# Designing a minibinder for a Streptomyces DUF6907 protein

The target was a DUF6907 domain-containing protein from Streptomyces.

Target sequence: MTWPRSLAIDTVDHGTVVVPEPRWCTGHGWQVTPYLADVTHYSVPVKAAAMTEGHGLVEVMRARISHAPYAVKQPEPYPVVSVSADIHLDLDPAEARQVARALRVAALRLEQIAVEAARLRGGEGR

Starting binder sequence: MKAEIIEEDKDFVIVQIDDDDDDDYAIASYELEDGKVVDMDAIAMPSKKNISPEKLKEYAEEAVENKRR

Predicted structure:
Amino acid sequence: MTWPRSLAIDTVDHGTVVVPEPRWCTGHGWQVTPYLADVTHYSVPVKAAAMTEGHGLVEVMRARISHAPYAVKQPEPYPVVSVSADIHLDLDPAEARQVARALRVAALRLEQIAVEAARLRGGEGR
Amino acid sequence: MKAEIIEEDKDFVIVQIDDDDDDDYAIASYELEDGKVVDMDAIAMPSKKNISPEKLKEYAEEAVENKRR
Repeated sequence: MTWPRSLAIDTVDHGTVVVPEPRWCTGHGWQVTPYLADVTHYSVPVKAAAMTEGHGLVEVMRARISHAPYAVKQPEPYPVVSVSADIHLDLDPAEARQVARALRVAALRLEQIAVEAARLRGGEGR
Repeated sequence: MKAEIIEEDKDFVIVQIDDDDDDDYAIASYELEDGKVVDMDAIAMPSKKNISPEKLKEYAEEAVENKRR
């Protein structure tokens, strides 16, 4: 059986809990005995990068779908898009153009991730 | 696996390269010289995906050639 799955997760505060595991979730081996509210599903991260001569590969964005179904306040109890971007480089003009193209590619991919997250929330863009 | 041109300019092309898996695709930018694909200058790809740069370039080249027909 490839999908859907349920997974037993040991929690600090609720013992072993059987949770649905979304098709897009990469698993929970990184999560050892969380609190129930901290149980979190993550999709495979998408990484966007420029190929520069002076700095090699420069990652401009990382994005994934994130869902903590038992969270009380934050994050929301619905799938969200988790985004990080952290660039600290001095670039010559040619490298800056390469990074600009990477940001353009990143924006296109992020838009697609946002559409997918909206679909997972019931298709209303909430 | 397919490639579709999303954006094109004199000096670059942005292509979407789809895998057989609907959830795992790449968007890449390639430099153009005299209308020909040269080097990749940017990519957004799932971190677990393992497609060779040579394959990605072949798909981008195919998309550019197909558009010219």

All the structures and binding effects described here were predicted by computation, and none was measured.

## The binder's sheet and the target's helix and strand

The first variant combined Y25R and E31S in the binder's third strand. Y25 lay against target R109 and Q112 and hydrogen-bonded to the latter, while E31 only grazed target Q98 and R101. The modelled interaction became much weaker, and no reliable bound arrangement emerged. Adding an arginine and removing an acid may both have been unfavorable opposite an arginine-rich helix, though their effects could not be separated.

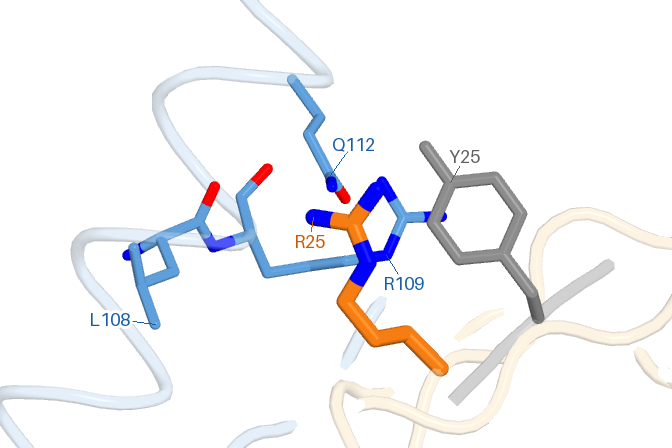
Y25R overlaid on the starting pose near target L108, R109 and Q112, with the old side chain gray, the new one orange and target residues blue. Only one of the repeated predictions is pictured each time, with dashes for its possible hydrogen bonds; a bond that most other predictions lack is treated as absent in the text.

Y25E replaced the same tyrosine, this time alongside I43Y in the fifth strand, where I43 shared a backbone hydrogen bond with target A49 and touched target M51. Predicted affinity was essentially unchanged, and the starting design was retained. E25 hardly reached target R109 and Q112, whereas Y43 kept the backbone bond and covered target A49, M51 and L57. Binder A44 also gained contact with target V105, and binder I14 lost target L108. Gains and losses may have cancelled.

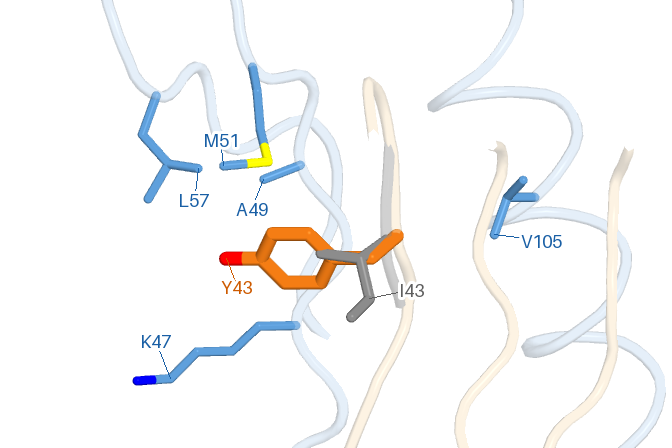
I43Y beside target A49, M51 and L57.

E7L and F12L placed leucines in the first and second strands. E7 had formed a salt bridge with target R104, and F12 had rested against target R101. The pair was expected to hurt binding badly, and the binder could not be placed with confidence. Leucine offers neither a negative charge nor an aromatic face, so losing either way of engaging an arginine could have mattered.

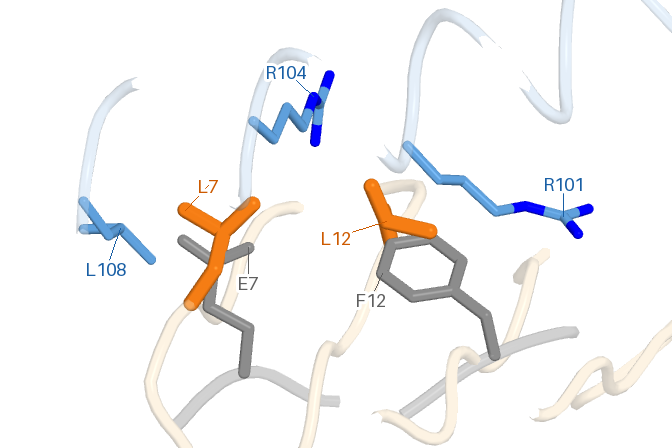
E7L and F12L near target R101, R104 and L108.

## The paired strands and their surroundings

I43W and S47W introduced two tryptophans. I43 sat by target A49 and M51, while S47, in the following loop, hydrogen-bonded to the backbone of target P45 and touched target K47. Predicted affinity fell far below that of the starting design. With no dependable structure, the cause remained uncertain, but the large rings may have crowded the strand pairing, and the serine hydroxyl was gone.

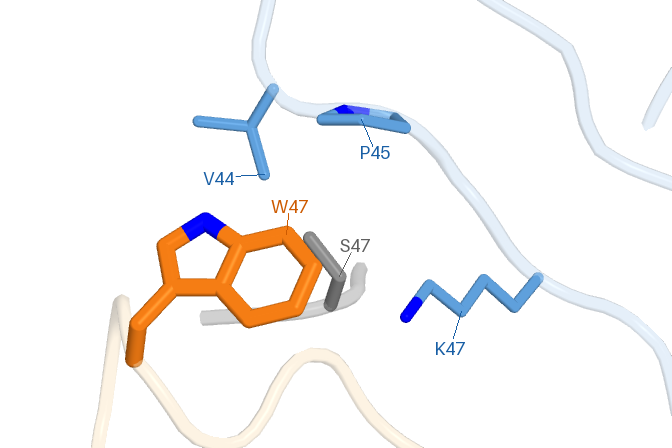
S47W overlaid on the starting pose beside target V44, P45 and K47.

A42F and I43V changed neighbors in the fifth strand. A42 had faced A102 on the target helix, and I43 had paired with target A49 and touched target M51. The modelled interaction weakened sharply, leaving no well-defined complex. A phenyl ring probably needed more room than the alanine site offered, although the shorter valine could also have contributed.

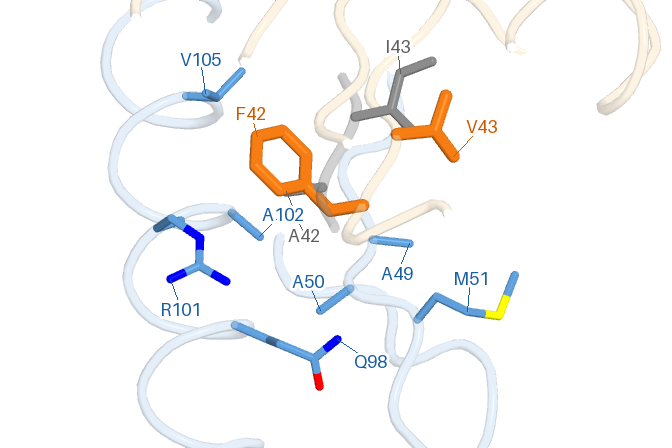
A42F and I43V among target A49, M51, A102 and V105.

Next came Q16A with A44E. In the second strand, Q16 hydrogen-bonded to target Q112, and in the fifth, A44 was tucked against target A48 and R109. This variant had much lower predicted affinity and no trustworthy binding geometry. Glutamate can pair with arginine, but here it may have forced a charge into a tight space. Loss of the glutamine's hydrogen bond was another possible cost.

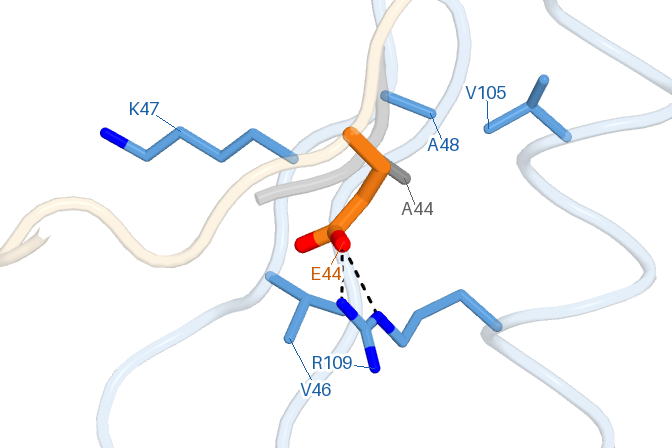
A44E near target A48, V105 and R109.

A42R was then paired with I43V, again replacing the alanine against target A102 and the isoleucine by target A49 and M51. The mutations were expected to hurt severely, and the binder found no convincing placement. Arginine's bulk, and its charge near target R101, were plausible problems. Because I43V accompanied both this mutation and A42F, however, position 42 could not take the blame alone.

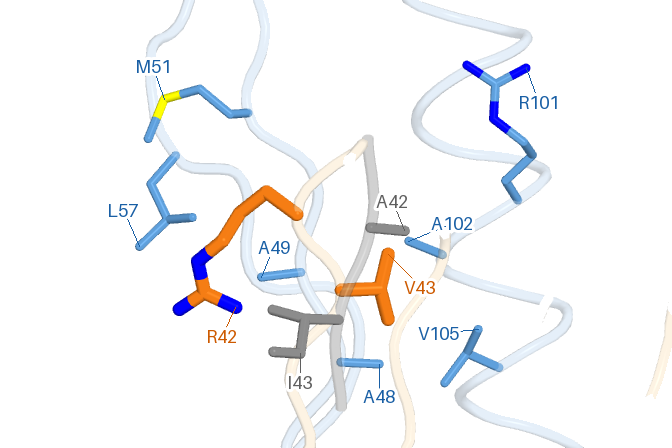
A42R and I43V with target A49, M51, R101 and A102.

I14P and A44I altered the second and fifth strands. I14 had leaned on target R104, V105 and L108, and A44 on target A48 and R109. Predicted affinity dropped steeply, and the new contacts could not be established. Proline lacks the backbone NH used in sheet hydrogen bonding and may have distorted the binder, while isoleucine may have overfilled the alanine's space.

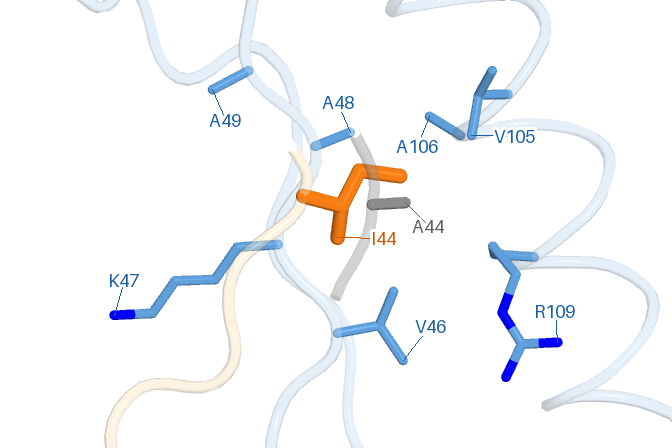
A44I beside target A48, V105 and R109.

E7D shortened the acid that bridged to target R104, and I43L shifted the branch point of the side chain touching target M51. The modelled interaction got weaker, so the starting sequence remained the best design so far. L43 preserved both the M51 contact and the backbone bond to target A49, but D7 scarcely reached R104. The lost salt bridge was the likelier cause, suggesting that reach mattered as well as charge.

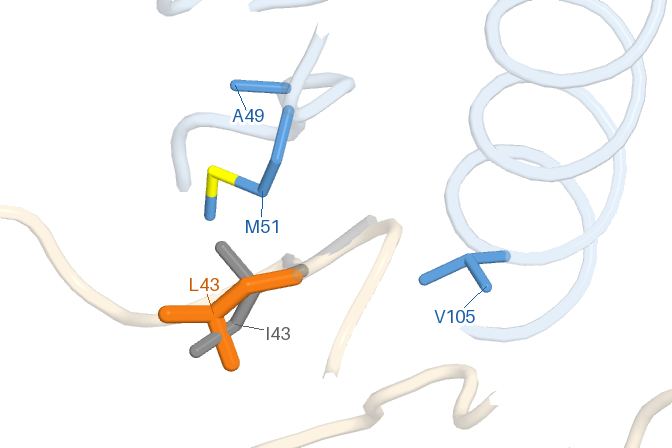
I43L with target A49, M51 and V105.

Q16N shortened the amide bonded to target Q112, while M45W enlarged a fifth-strand residue whose only steady contact was a backbone hydrogen bond with target K47. Predicted affinity rose, and both mutations were carried forward in the new best design so far. N16 only brushed Q112 in this model. W45 kept the backbone bond and spread across target K47, A48 and A49. Its broad ring plausibly supplied the gain by covering more of that strand, although it was not tested alone.

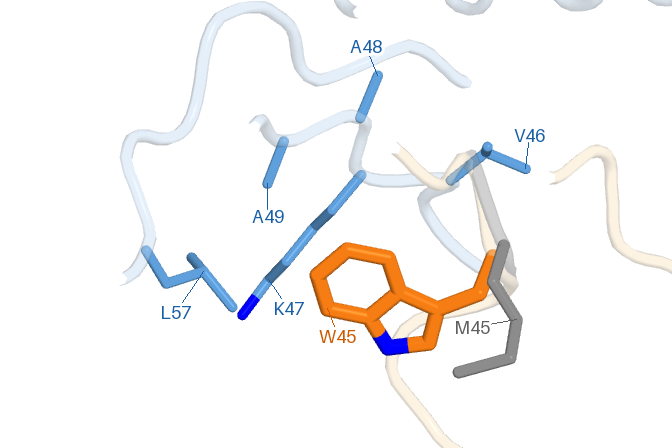
M45W alongside target K47, A48, A49 and L57.

On this background, I43Y was combined with S47P. I43 now made just its backbone bond to target A49, and S47 still bonded to target P45 and touched target K47. The modelled interaction was weaker than in the best design so far. Y43 again reached target A49, M51 and L57, and binder P46 met target V44, but P47 made no lasting contact and binder W45 lost its packing against target K47 and A49. Proline cannot donate serine's hydrogen bonds, which probably loosened this end of the pairing.

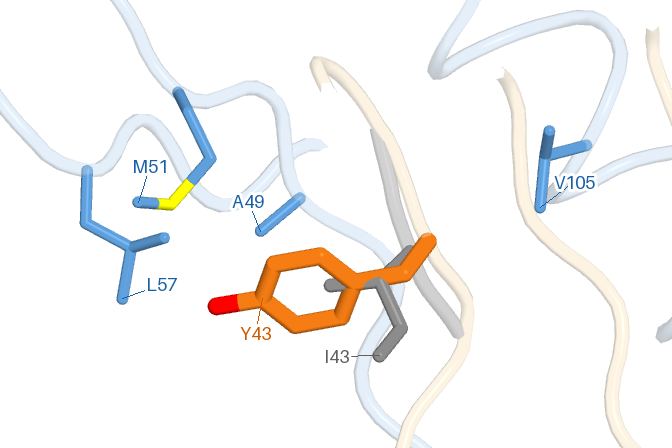
I43Y near target A49, M51, L57 and V105.

## Around target R101 and the neighboring strand

S29V and E31M made the third strand more hydrophobic. S29 had touched and hydrogen-bonded to target R101, while E31 had only skimmed target Q98. The change was expected to hurt and was not kept. Both new side chains contacted R101, but the hydrogen bond disappeared. Binder D41 gained a hydrogen bond to Q98 while losing its packing against R101, and binder I14 lost target V105. Nonpolar contact apparently did not make up for the polar interactions given up around this arginine.

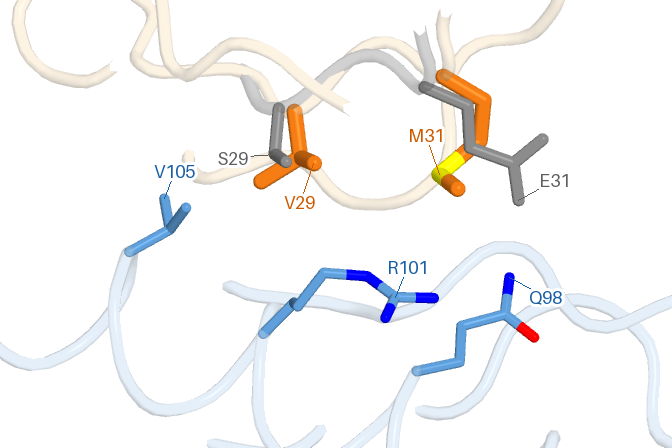
S29V and E31M beside target Q98, R101 and V105.

Another variant joined I43Y to W45Q. I43 was backbone-bonded to target A49, and W45 covered target K47, A48 and A49. Predicted affinity was lower. Both backbone bonds survived and Y43 made its familiar contacts with target A49, M51 and L57, but Q45 provided none of the tryptophan's packing. This supported the inference that the ring at position 45 was useful, and that tyrosine at 43 could not compensate for it.

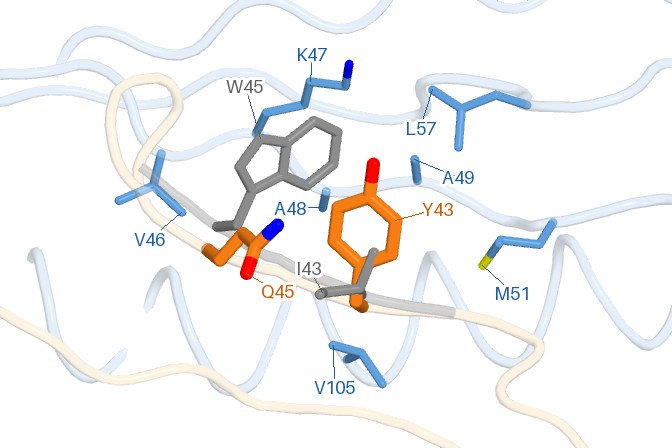
I43Y and W45Q along target K47, A48, A49, M51 and L57.

F12Q replaced the ring against target R101, and A44T enlarged the residue against target A48 and R109. The modelled interaction became far weaker. Yet Q12 still touched R101 and added a hydrogen bond, while T44 kept the alanine's partners and added target V105. The contacts alone did not explain the loss. Giving up an aromatic surface or burying a hydroxyl might have outweighed the additions.

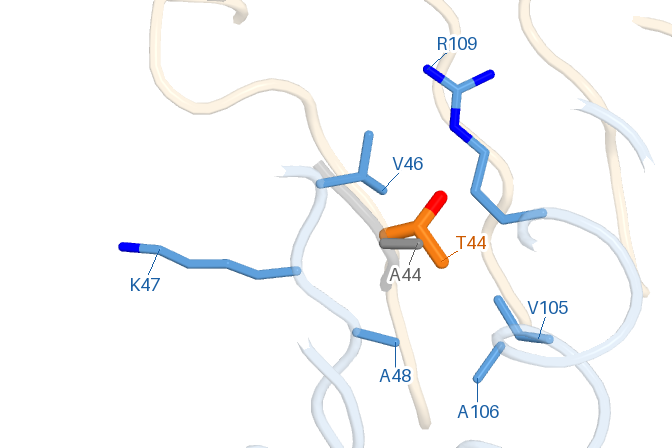
A44T among target A48, V105 and R109.

D41K reversed a charge in the fifth strand, and P53F placed an aromatic ring in the binder's helix. D41 had a backbone bond to target M51 and lay against target R101 in a salt bridge, whereas P53 had no consistent target partner. Together the mutations were expected to help, and they joined Q16N and M45W in the best design so far. K41 kept only the backbone bond, while F53 settled against M51. Aromatic rings pack well with methionine, so this contact may have outweighed the lost salt bridge, but neither mutation was isolated.

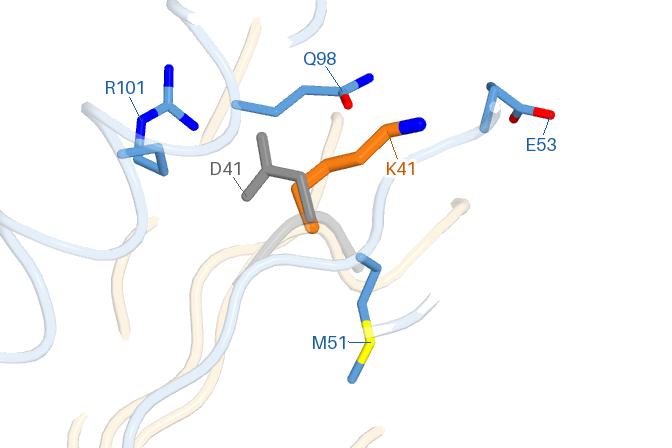
D41K near target M51, E53, Q98 and R101.

## The sheet face along the target helix

F12L and I27M were made in that updated design. F12 contacted target R101, and I27, in the third strand, contacted target V105, L108, R109 and Q112. A large drop in predicted affinity followed. L12 was left at the fringe of R101, and M27 retained only V105 and L108. Binder S29 also lost its hold on R101, and binder N16 lost a hydrogen bond to Q112 that was present in the parent model. The aromatic ring and the branched isoleucine may together have helped seat the sheet on the helix.

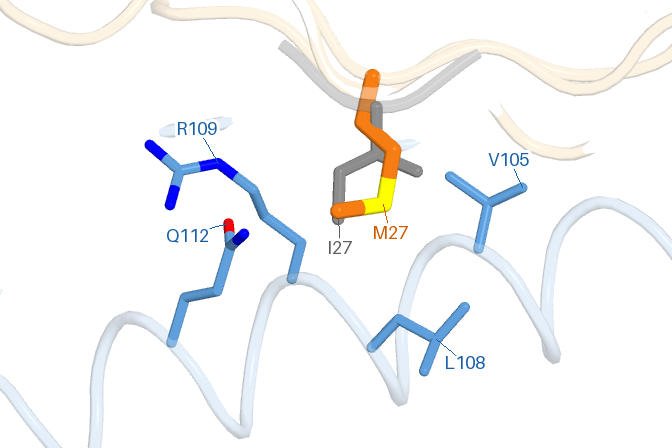
I27M opposite target V105, L108, R109 and Q112.

I27Y and A42R put larger side chains at two helix-facing positions. I27 had contacted target V105, L108, R109 and Q112, while A42 now nestled against target R101, A102 and V105. The modelled interaction was much weaker, with no credible bound structure to inspect. Crowding was a reasonable explanation, consistent with the earlier variants that enlarged position 42, though the tyrosine could also have been responsible.

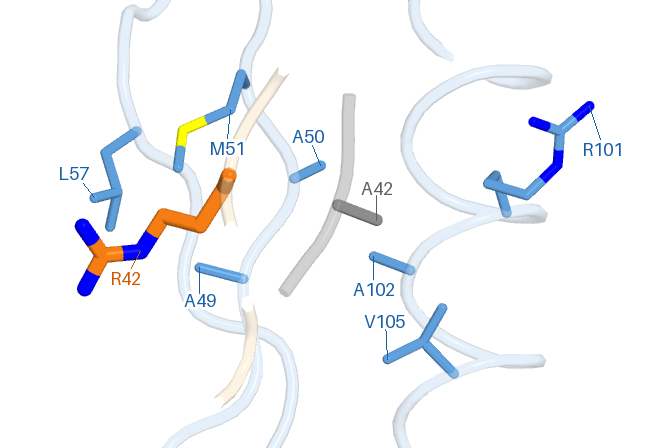
A42R overlaid on the preceding design's pose near target M51, R101, A102 and V105.

## The whole interface

The best design overall carried Q16N, D41K, M45W and P53F. It had higher predicted affinity than the starting design, and its interface was modelled with confidence.

Final binder sequence: MKAEIIEEDKDFVIVNIDDDDDDDYAIASYELEDGKVVDMKAIAWPSKKNISFEKLKEYAEEAVENKRR

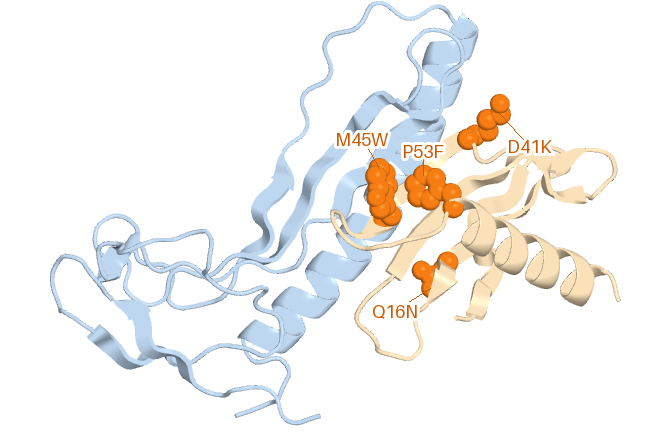
The final complex, with the target pale blue, the binder pale orange and the side chains changed by Q16N, D41K, M45W and P53F as orange spheres.

The predictions favored a binder that paired with the target's strand while laying its sheet against the target's helix. Binder positions 41, 43, 45 and 47 made backbone hydrogen bonds to target M51, A49, K47 and P45, respectively. Aromatic side chains appeared to reinforce this pairing, with binder W45 over target K47, A48, A49 and L57, and binder F53 joining binder M40 against target M51. Position 43 accepted tyrosine in one combination, but no variant containing it raised predicted affinity.

Toward the helix, the favored binder kept small alanines at 42 and 44 and branched hydrophobic isoleucines at 14 and 27. It met target R101 with an aromatic ring at 12 and a hydroxyl at 29, target R104 with a full-length glutamate at 7, and target Q112 with an amide at 16. The acid at binder position 41 was dispensable, at least alongside F53.

Since mutations always came in pairs, these individual preferences remained inferences. Taken together, the predictions argued against enlarging binder positions 42 or 44, placing proline at 14 or 47, removing the rings at 12 or 45, reshaping I27, or giving up the polar contacts of E7, S29 and S47.